Scientist: Which surface of the target, small ribosomal subunit protein bS6 from a Clostridiaceae bacterium, does this nanobody cover?

The target is: MVMNKYETMYIISPTVDDEQGKALVEKFNNLISEHGELEKVEEWGRKKLAYEVQDQKEGYYVLLYFSANPEFPAELERNFKINENILKYLILNKED

The starting nanobody is: DVQLVESGGGLVQPGGSLRLSCAASGRTSSIKLTGWFRQAPGKEREFVVAIFRSGSIWDAVSLEGRFTISRDNAKNTVYLQINSLRPEDTAVYYCASSDESPLSGVEEEGGYDYWGQGTLVTVSS

The predicted pose of the binder on its target:
Amino acid sequence: MVMNKYETMYIISPTVDDEQGKALVEKFNNLISEHGELEKVEEWGRKKLAYEVQDQKEGYYVLLYFSANPEFPAELERNFKINENILKYLILNKED
Amino acid sequence: DVQLVESGGGLVQPGGSLRLSCAASGRTSSIKLTGWFRQAPGKEREFVVAIFRSGSIWDAVSLEGRFTISRDNAKNTVYLQINSLRPEDTAVYYCASSDESPLSGVEEEGGYDYWGQGTLVTVSS
């Protein structure tokens, strides 16, 4: 079985309350753990999204380090895309 | 080591567009991440957008996609296209590069090893 190393960062919408936010973090941690090895979770917390341009104040940044087969990132991406509370994400393959 | 030189700044009208260039020289094969930052008068330097060697792009959510990054590997040059320019986009724009590609540092000055001297963009009010 070929396992590649990945990093992913995603941003949870500032309109999501703490309980929903915790559930989202657990959802993605579990999804990754079901399909590979979740090596590290860094919850960076709320960071300012807009500087005087919008009413948006913060987003909740989560960074995950994991190993999985090469087919899994497409499934992870699909799960990010369908979730209206995920503002933005990137999945980076560290194998180059 | 890597040297970065920004160019393309100038005076533009609101609503206009501008393309900045970041030409890299030296050990350019070591570059894994190139980013753009900007610093408006009286403000802290802020992240704009970055491109990884893989072609993956990460931009600042606060800029709502008005900034587009691209790369020409043959010329060792990264471009920043700025559309729908606003007076608040007035700033010195800096190109930076990293020999590493960590997502953890992509938005932070400390995630970058080399910096250009900047190019000034002024949007008339």

Colleague: Mostly a face of beta strands, with hydrophobic M9, I11, L90 and L92 amid charged E7, K88 and K94. Structures and outcomes here are computed from modelled interfaces, not measured. Numbering is sequential along each chain, not an antibody scheme. Swapped residues are the binder's, and their partners are the target's.

Scientist: The first step pairs W58R in CDR2 with P102M in CDR3. W58 rests on M9, I11, K88, Y89 and L90, while P102 grazes E7 and K94. What happens?

Colleague: The variant ranks far worse and has no reliable pose. Replacing a broad aromatic ring with a charge on that hydrophobic patch is the likely cause, though the swaps can't be separated.

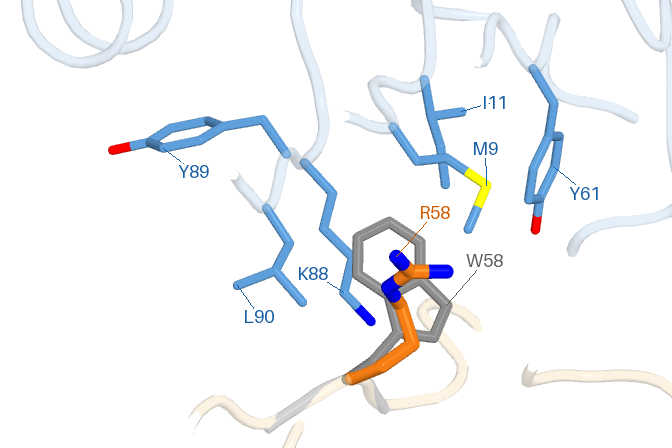
W58R overlaid on the earlier pose near M9, I11 and L90, with the old side chain gray, the new orange and target residues blue. Each close-up shows one of several predicted models, with close polar atoms joined by dashes; the text goes by what most predictions agree on, which may be fewer bonds.

Scientist: And L103Y? This CDR3 leucine sits against E7, T8, M9, L63 and L92, and its backbone hydrogen-bonds to E7.

Colleague: It is predicted to bind far worse, again without a trustworthy pose. Tyrosine may be too long and polar for that space.

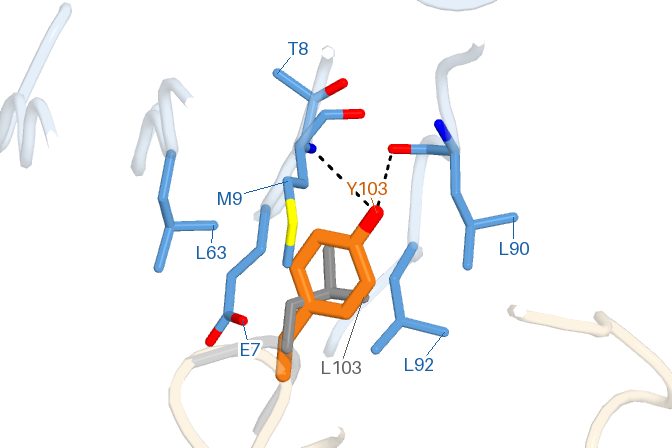
L103Y near E7, M9, L63 and L92.

Scientist: What about L103F there, with S54T in CDR2, where serine only brushes L92?

Colleague: That ranks worse. F103 keeps leucine's contacts and adds L90, and T54 meets D96. The ring may crowd the site, but either swap could be responsible.

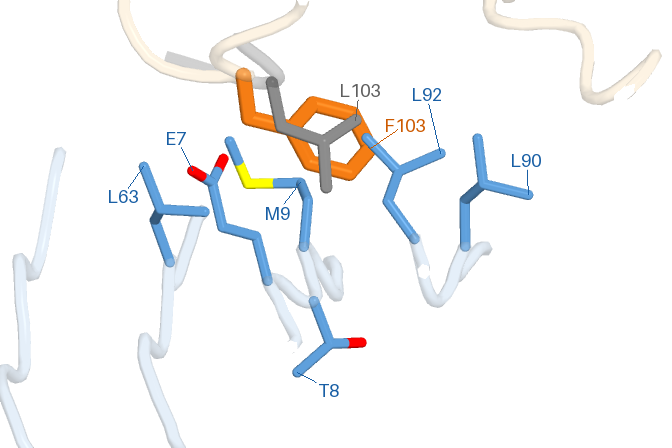
L103F near M9, L63, L90 and L92.

Scientist: S104 in CDR3 lies against W44. Does S104A matter?

Colleague: Predicted binding is about the same, so the serine stays. Alanine still touches W44, suggesting the hydroxyl adds little.

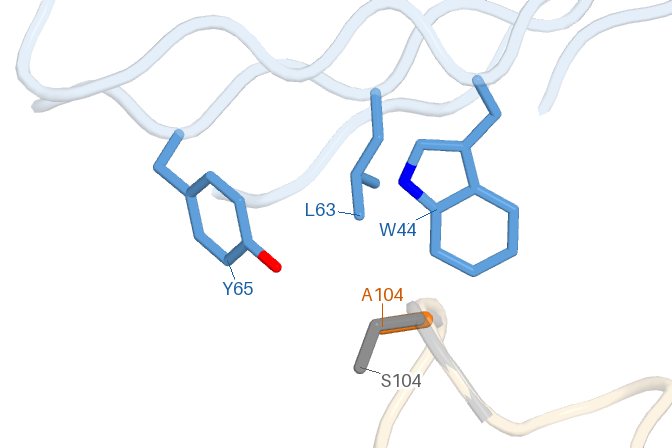
S104A near W44, L63 and Y65.

Scientist: Suppose S104Y goes beside W44, and S54L at the edge of L92?

Colleague: This is expected to be a much weaker binder. Y104 touches W44 and L63, while L54 finds no lasting partner. Those contacts don't explain the drop.

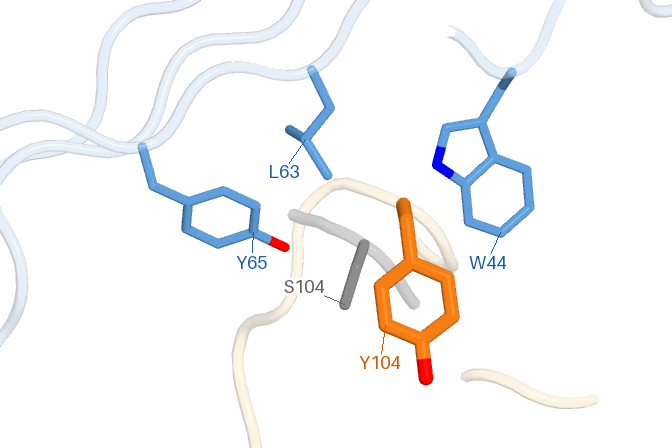
S104Y near W44, L63 and Y65.

Scientist: Next, S56E changes a CDR2 serine resting on L90, and L103W changes the leucine over M9.

Colleague: The pair ranks far worse. W103 spreads to W44 and L90 but loses T8, E56 lies on L90 and L92, and the binder's S101 loses its backbone bond to K94. Bulk may displace the loop, and a charge probably suits those leucines poorly.

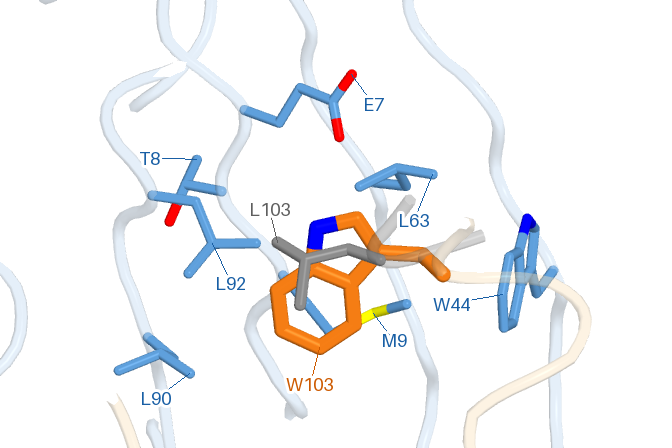
L103W near E7, M9, W44 and L92.

Scientist: How about S101T with V106A in CDR3? S101 hydrogen-bonds to K94 through backbone and side chain, and V106 skims M9.

Colleague: They are predicted to bind more weakly. T101 keeps both bonds, and A106 loses touch with M9. Lost hydrophobic cover or threonine's branching could be the cost.

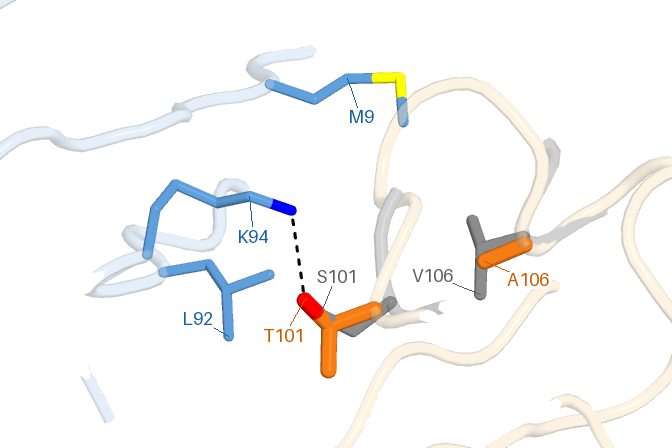
S101T and V106A near M9, L92 and K94.

Scientist: And S56L alone, at the serine on L90?

Colleague: It ranks worse, despite reaching L92 too. Leucine may be too large here. The binder's S62 also loses a bond to the target's L49, but that happened harmlessly with S104A.

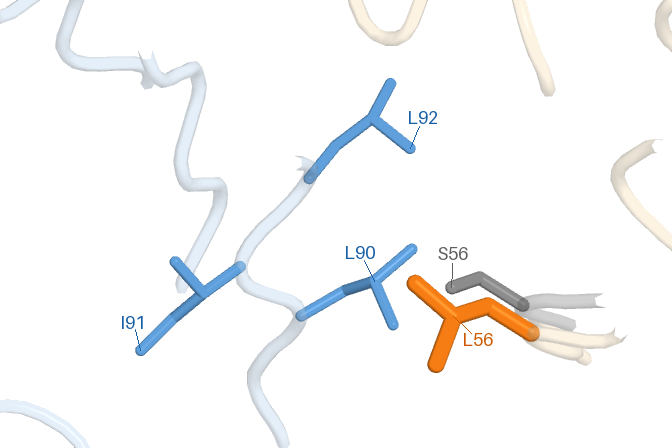
S56L near L90, I91 and L92.

Scientist: What does P102S do, where proline grazes E7 and K94?

Colleague: It is predicted to bind better and becomes the working design. Serine only brushes E7, L92 and K94, while the binder's S101 loses its side-chain bond and S104 eases off W44. Contacts don't explain the gain; perhaps removing proline lets the loop relax.

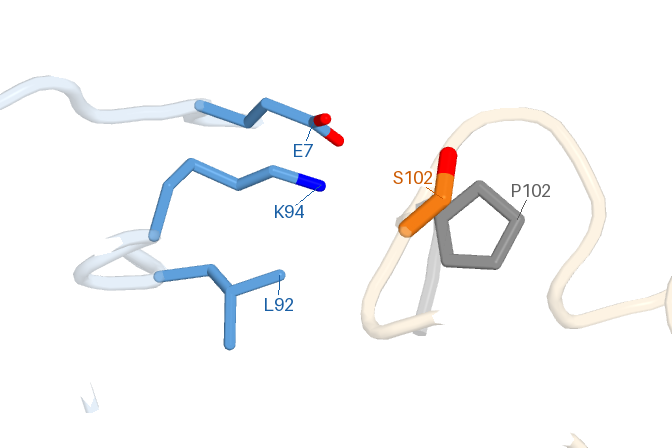
P102S near E7, L92 and K94.

Scientist: Now S102T changes that serine, along with S104R. S104 lightly touches E7, W44, L63 and Y65.

Colleague: Together they are expected to give a stronger binder, and both carry forward. T102 hydrogen-bonds to E7, and R104 forms a salt bridge with E42 while leaning on L63. Pairing with either acid could help.

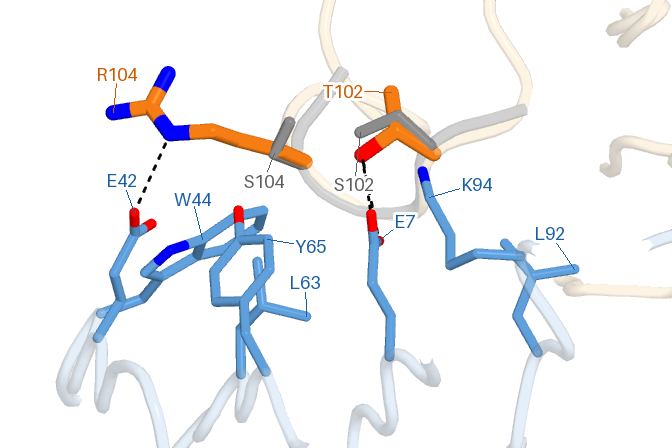
S104R and S102T near E7, E42 and L63.

Scientist: In CDR2, F52 covers L90 and L92, and S56 touches L90. What of F52Y with S56H?

Colleague: The result ranks far worse. Both new rings contact both leucines, so I suspect crowding, or polar groups pressed onto a greasy surface.

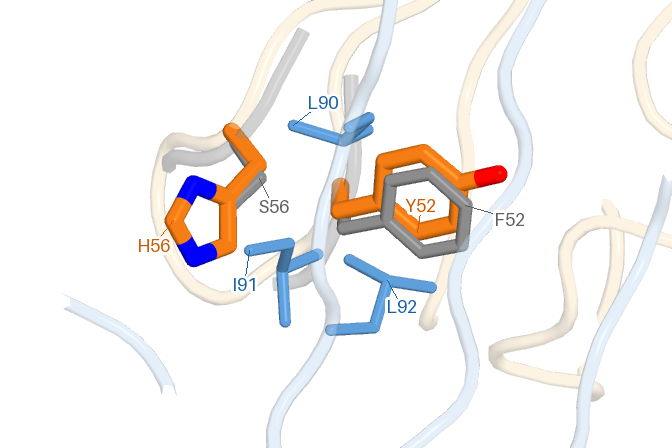
F52Y and S56H near L90 and L92.

Scientist: And L103F with G105P? The leucine still lies over M9, and G105 in CDR3 just reaches W44.

Colleague: This combination is predicted to bind far more weakly. F103 again adds L90, and P105 has no stable contact. Proline may strain the loop, though phenylalanine is a suspect too.

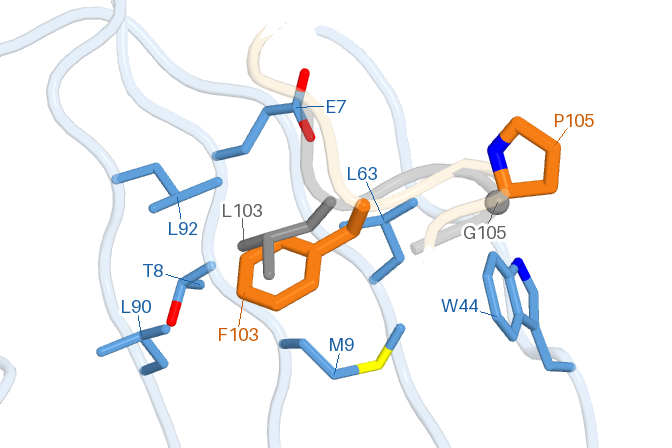
L103F and G105P near M9, W44 and L90.

Scientist: D59 in CDR2 has a salt bridge and a backbone bond to K88, and R104 pairs with E42. What follows from D59V with R104N?

Colleague: The ranking hardly moves, so neither is kept. V59 retains the backbone bond, and the binder's E64 takes up a bridge to K88. N104 touches W44 and L63 and hydrogen-bonds to Y65. These new contacts may offset the lost bridges.

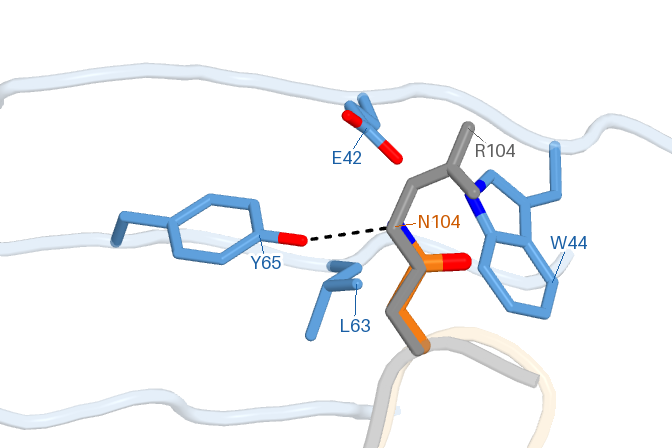
R104N near E42, W44, L63 and Y65.

Scientist: Then S101H with G105I? S101 holds K94 through its backbone, and G105 skims W44.

Colleague: The pair is predicted to bind more tightly, and both join the working design. H101 keeps that bond, lies against L92 and K94, and hydrogen-bonds to the N93 backbone. I105 has no persistent partner. Histidine looks the likelier contributor, though I105 could shape the loop.

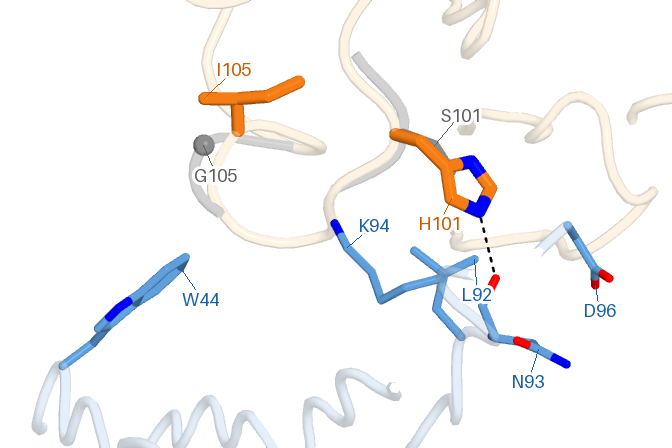
S101H and G105I near W44, L92, N93 and K94.

Scientist: E108 in CDR3 began with a salt bridge to K47 but now has no steady partner. How does E108N fare?

Colleague: It ranks about level and isn't adopted. Asparagine finds no partner either, so this charge seems dispensable.

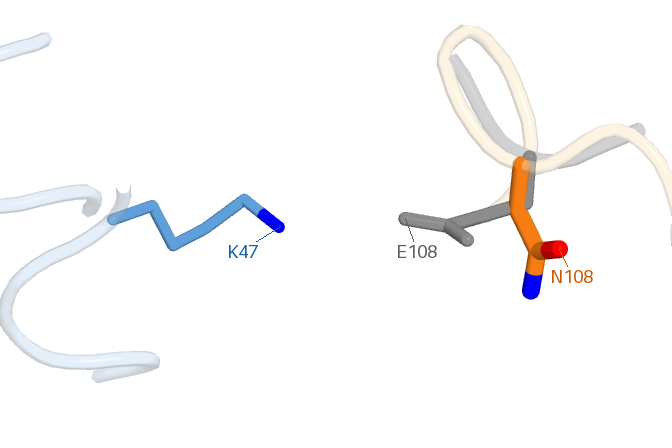
E108N near K47.

Scientist: What about S54D with L103R? S54 now touches D96, and L103 sits on E7, T8, M9, L90 and L92.

Colleague: That is expected to be a far weaker binder, with no dependable pose. Arginine would put a charge among hydrophobic residues, and aspartate would face another acid. Either could be costly.

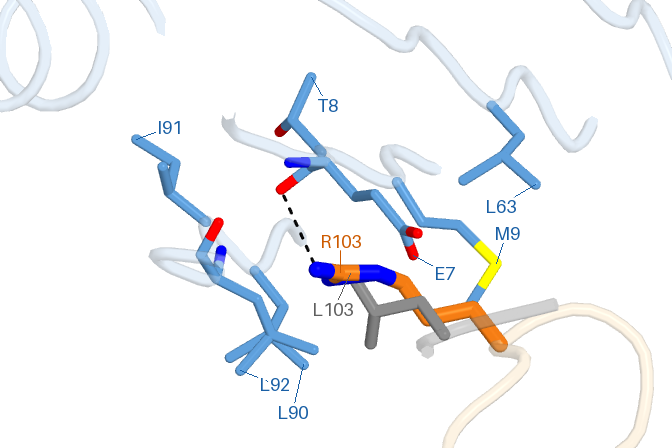
L103R near E7, M9, L90 and L92.

Scientist: And S56V, back at the serine on L90?

Colleague: Predicted binding is essentially unchanged, and serine remains. Valine touches only L90, whereas the longer replacements, all in lower-ranked variants, also reached L92. Space here seems limited.

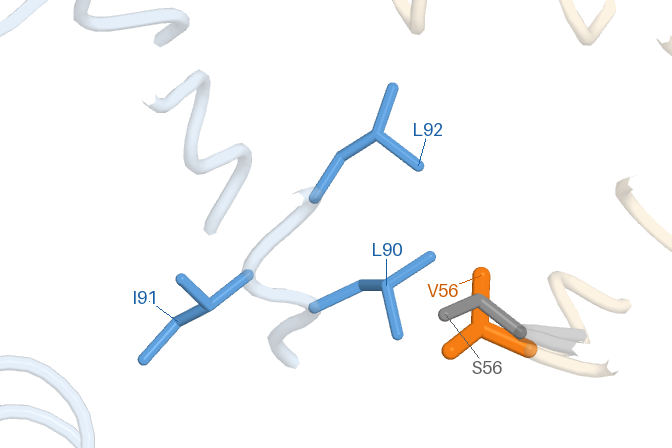
S56V near L90, I91 and L92.

Scientist: Which design is best overall?

Colleague: The one carrying S101H, P102T, S104R and G105I. It ranks far better than the start and has a confidently predicted interface, although there R104 touches L63 without the E42 bridge.

Its sequence is: DVQLVESGGGLVQPGGSLRLSCAASGRTSSIKLTGWFRQAPGKEREFVVAIFRSGSIWDAVSLEGRFTISRDNAKNTVYLQINSLRPEDTAVYYCASSDEHTLRIVEEEGGYDYWGQGTLVTVSS

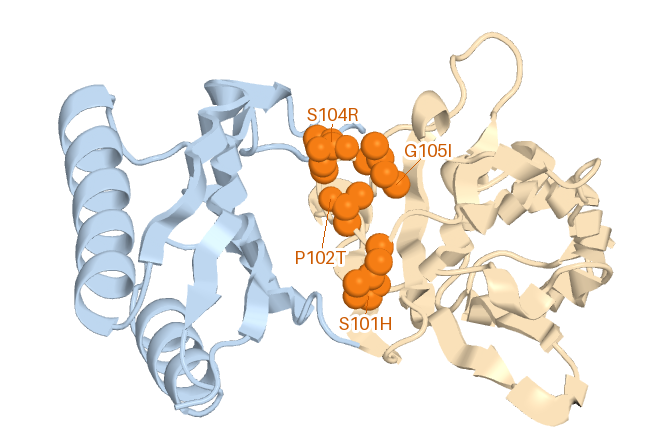
The final complex, with the target pale blue, the binder pale orange and side chains that differ from the start as orange spheres.

Scientist: So what does this target want from a binder?

Colleague: The predictions favor hydrophobic cover on its strands: the binder's W58 over M9 and I11, F52 over L90 and L92, and L103 over M9 and L92. Every variant that changed one of these ranked lower, though usually alongside another swap.

Around that core they favor hydrogen bonds, from H101 to N93 and K94, T102 to E7, and the backbones of 59 and 103 to K88 and E7. E107 keeps its bond to Y61, but was never varied. Position 104 appears to accept small or flexible polar side chains, and individual salt bridges look replaceable.

They argue against rings or charge at 103, long side chains at 56 and proline at 102. Extra contacts alone don't promise a better rank.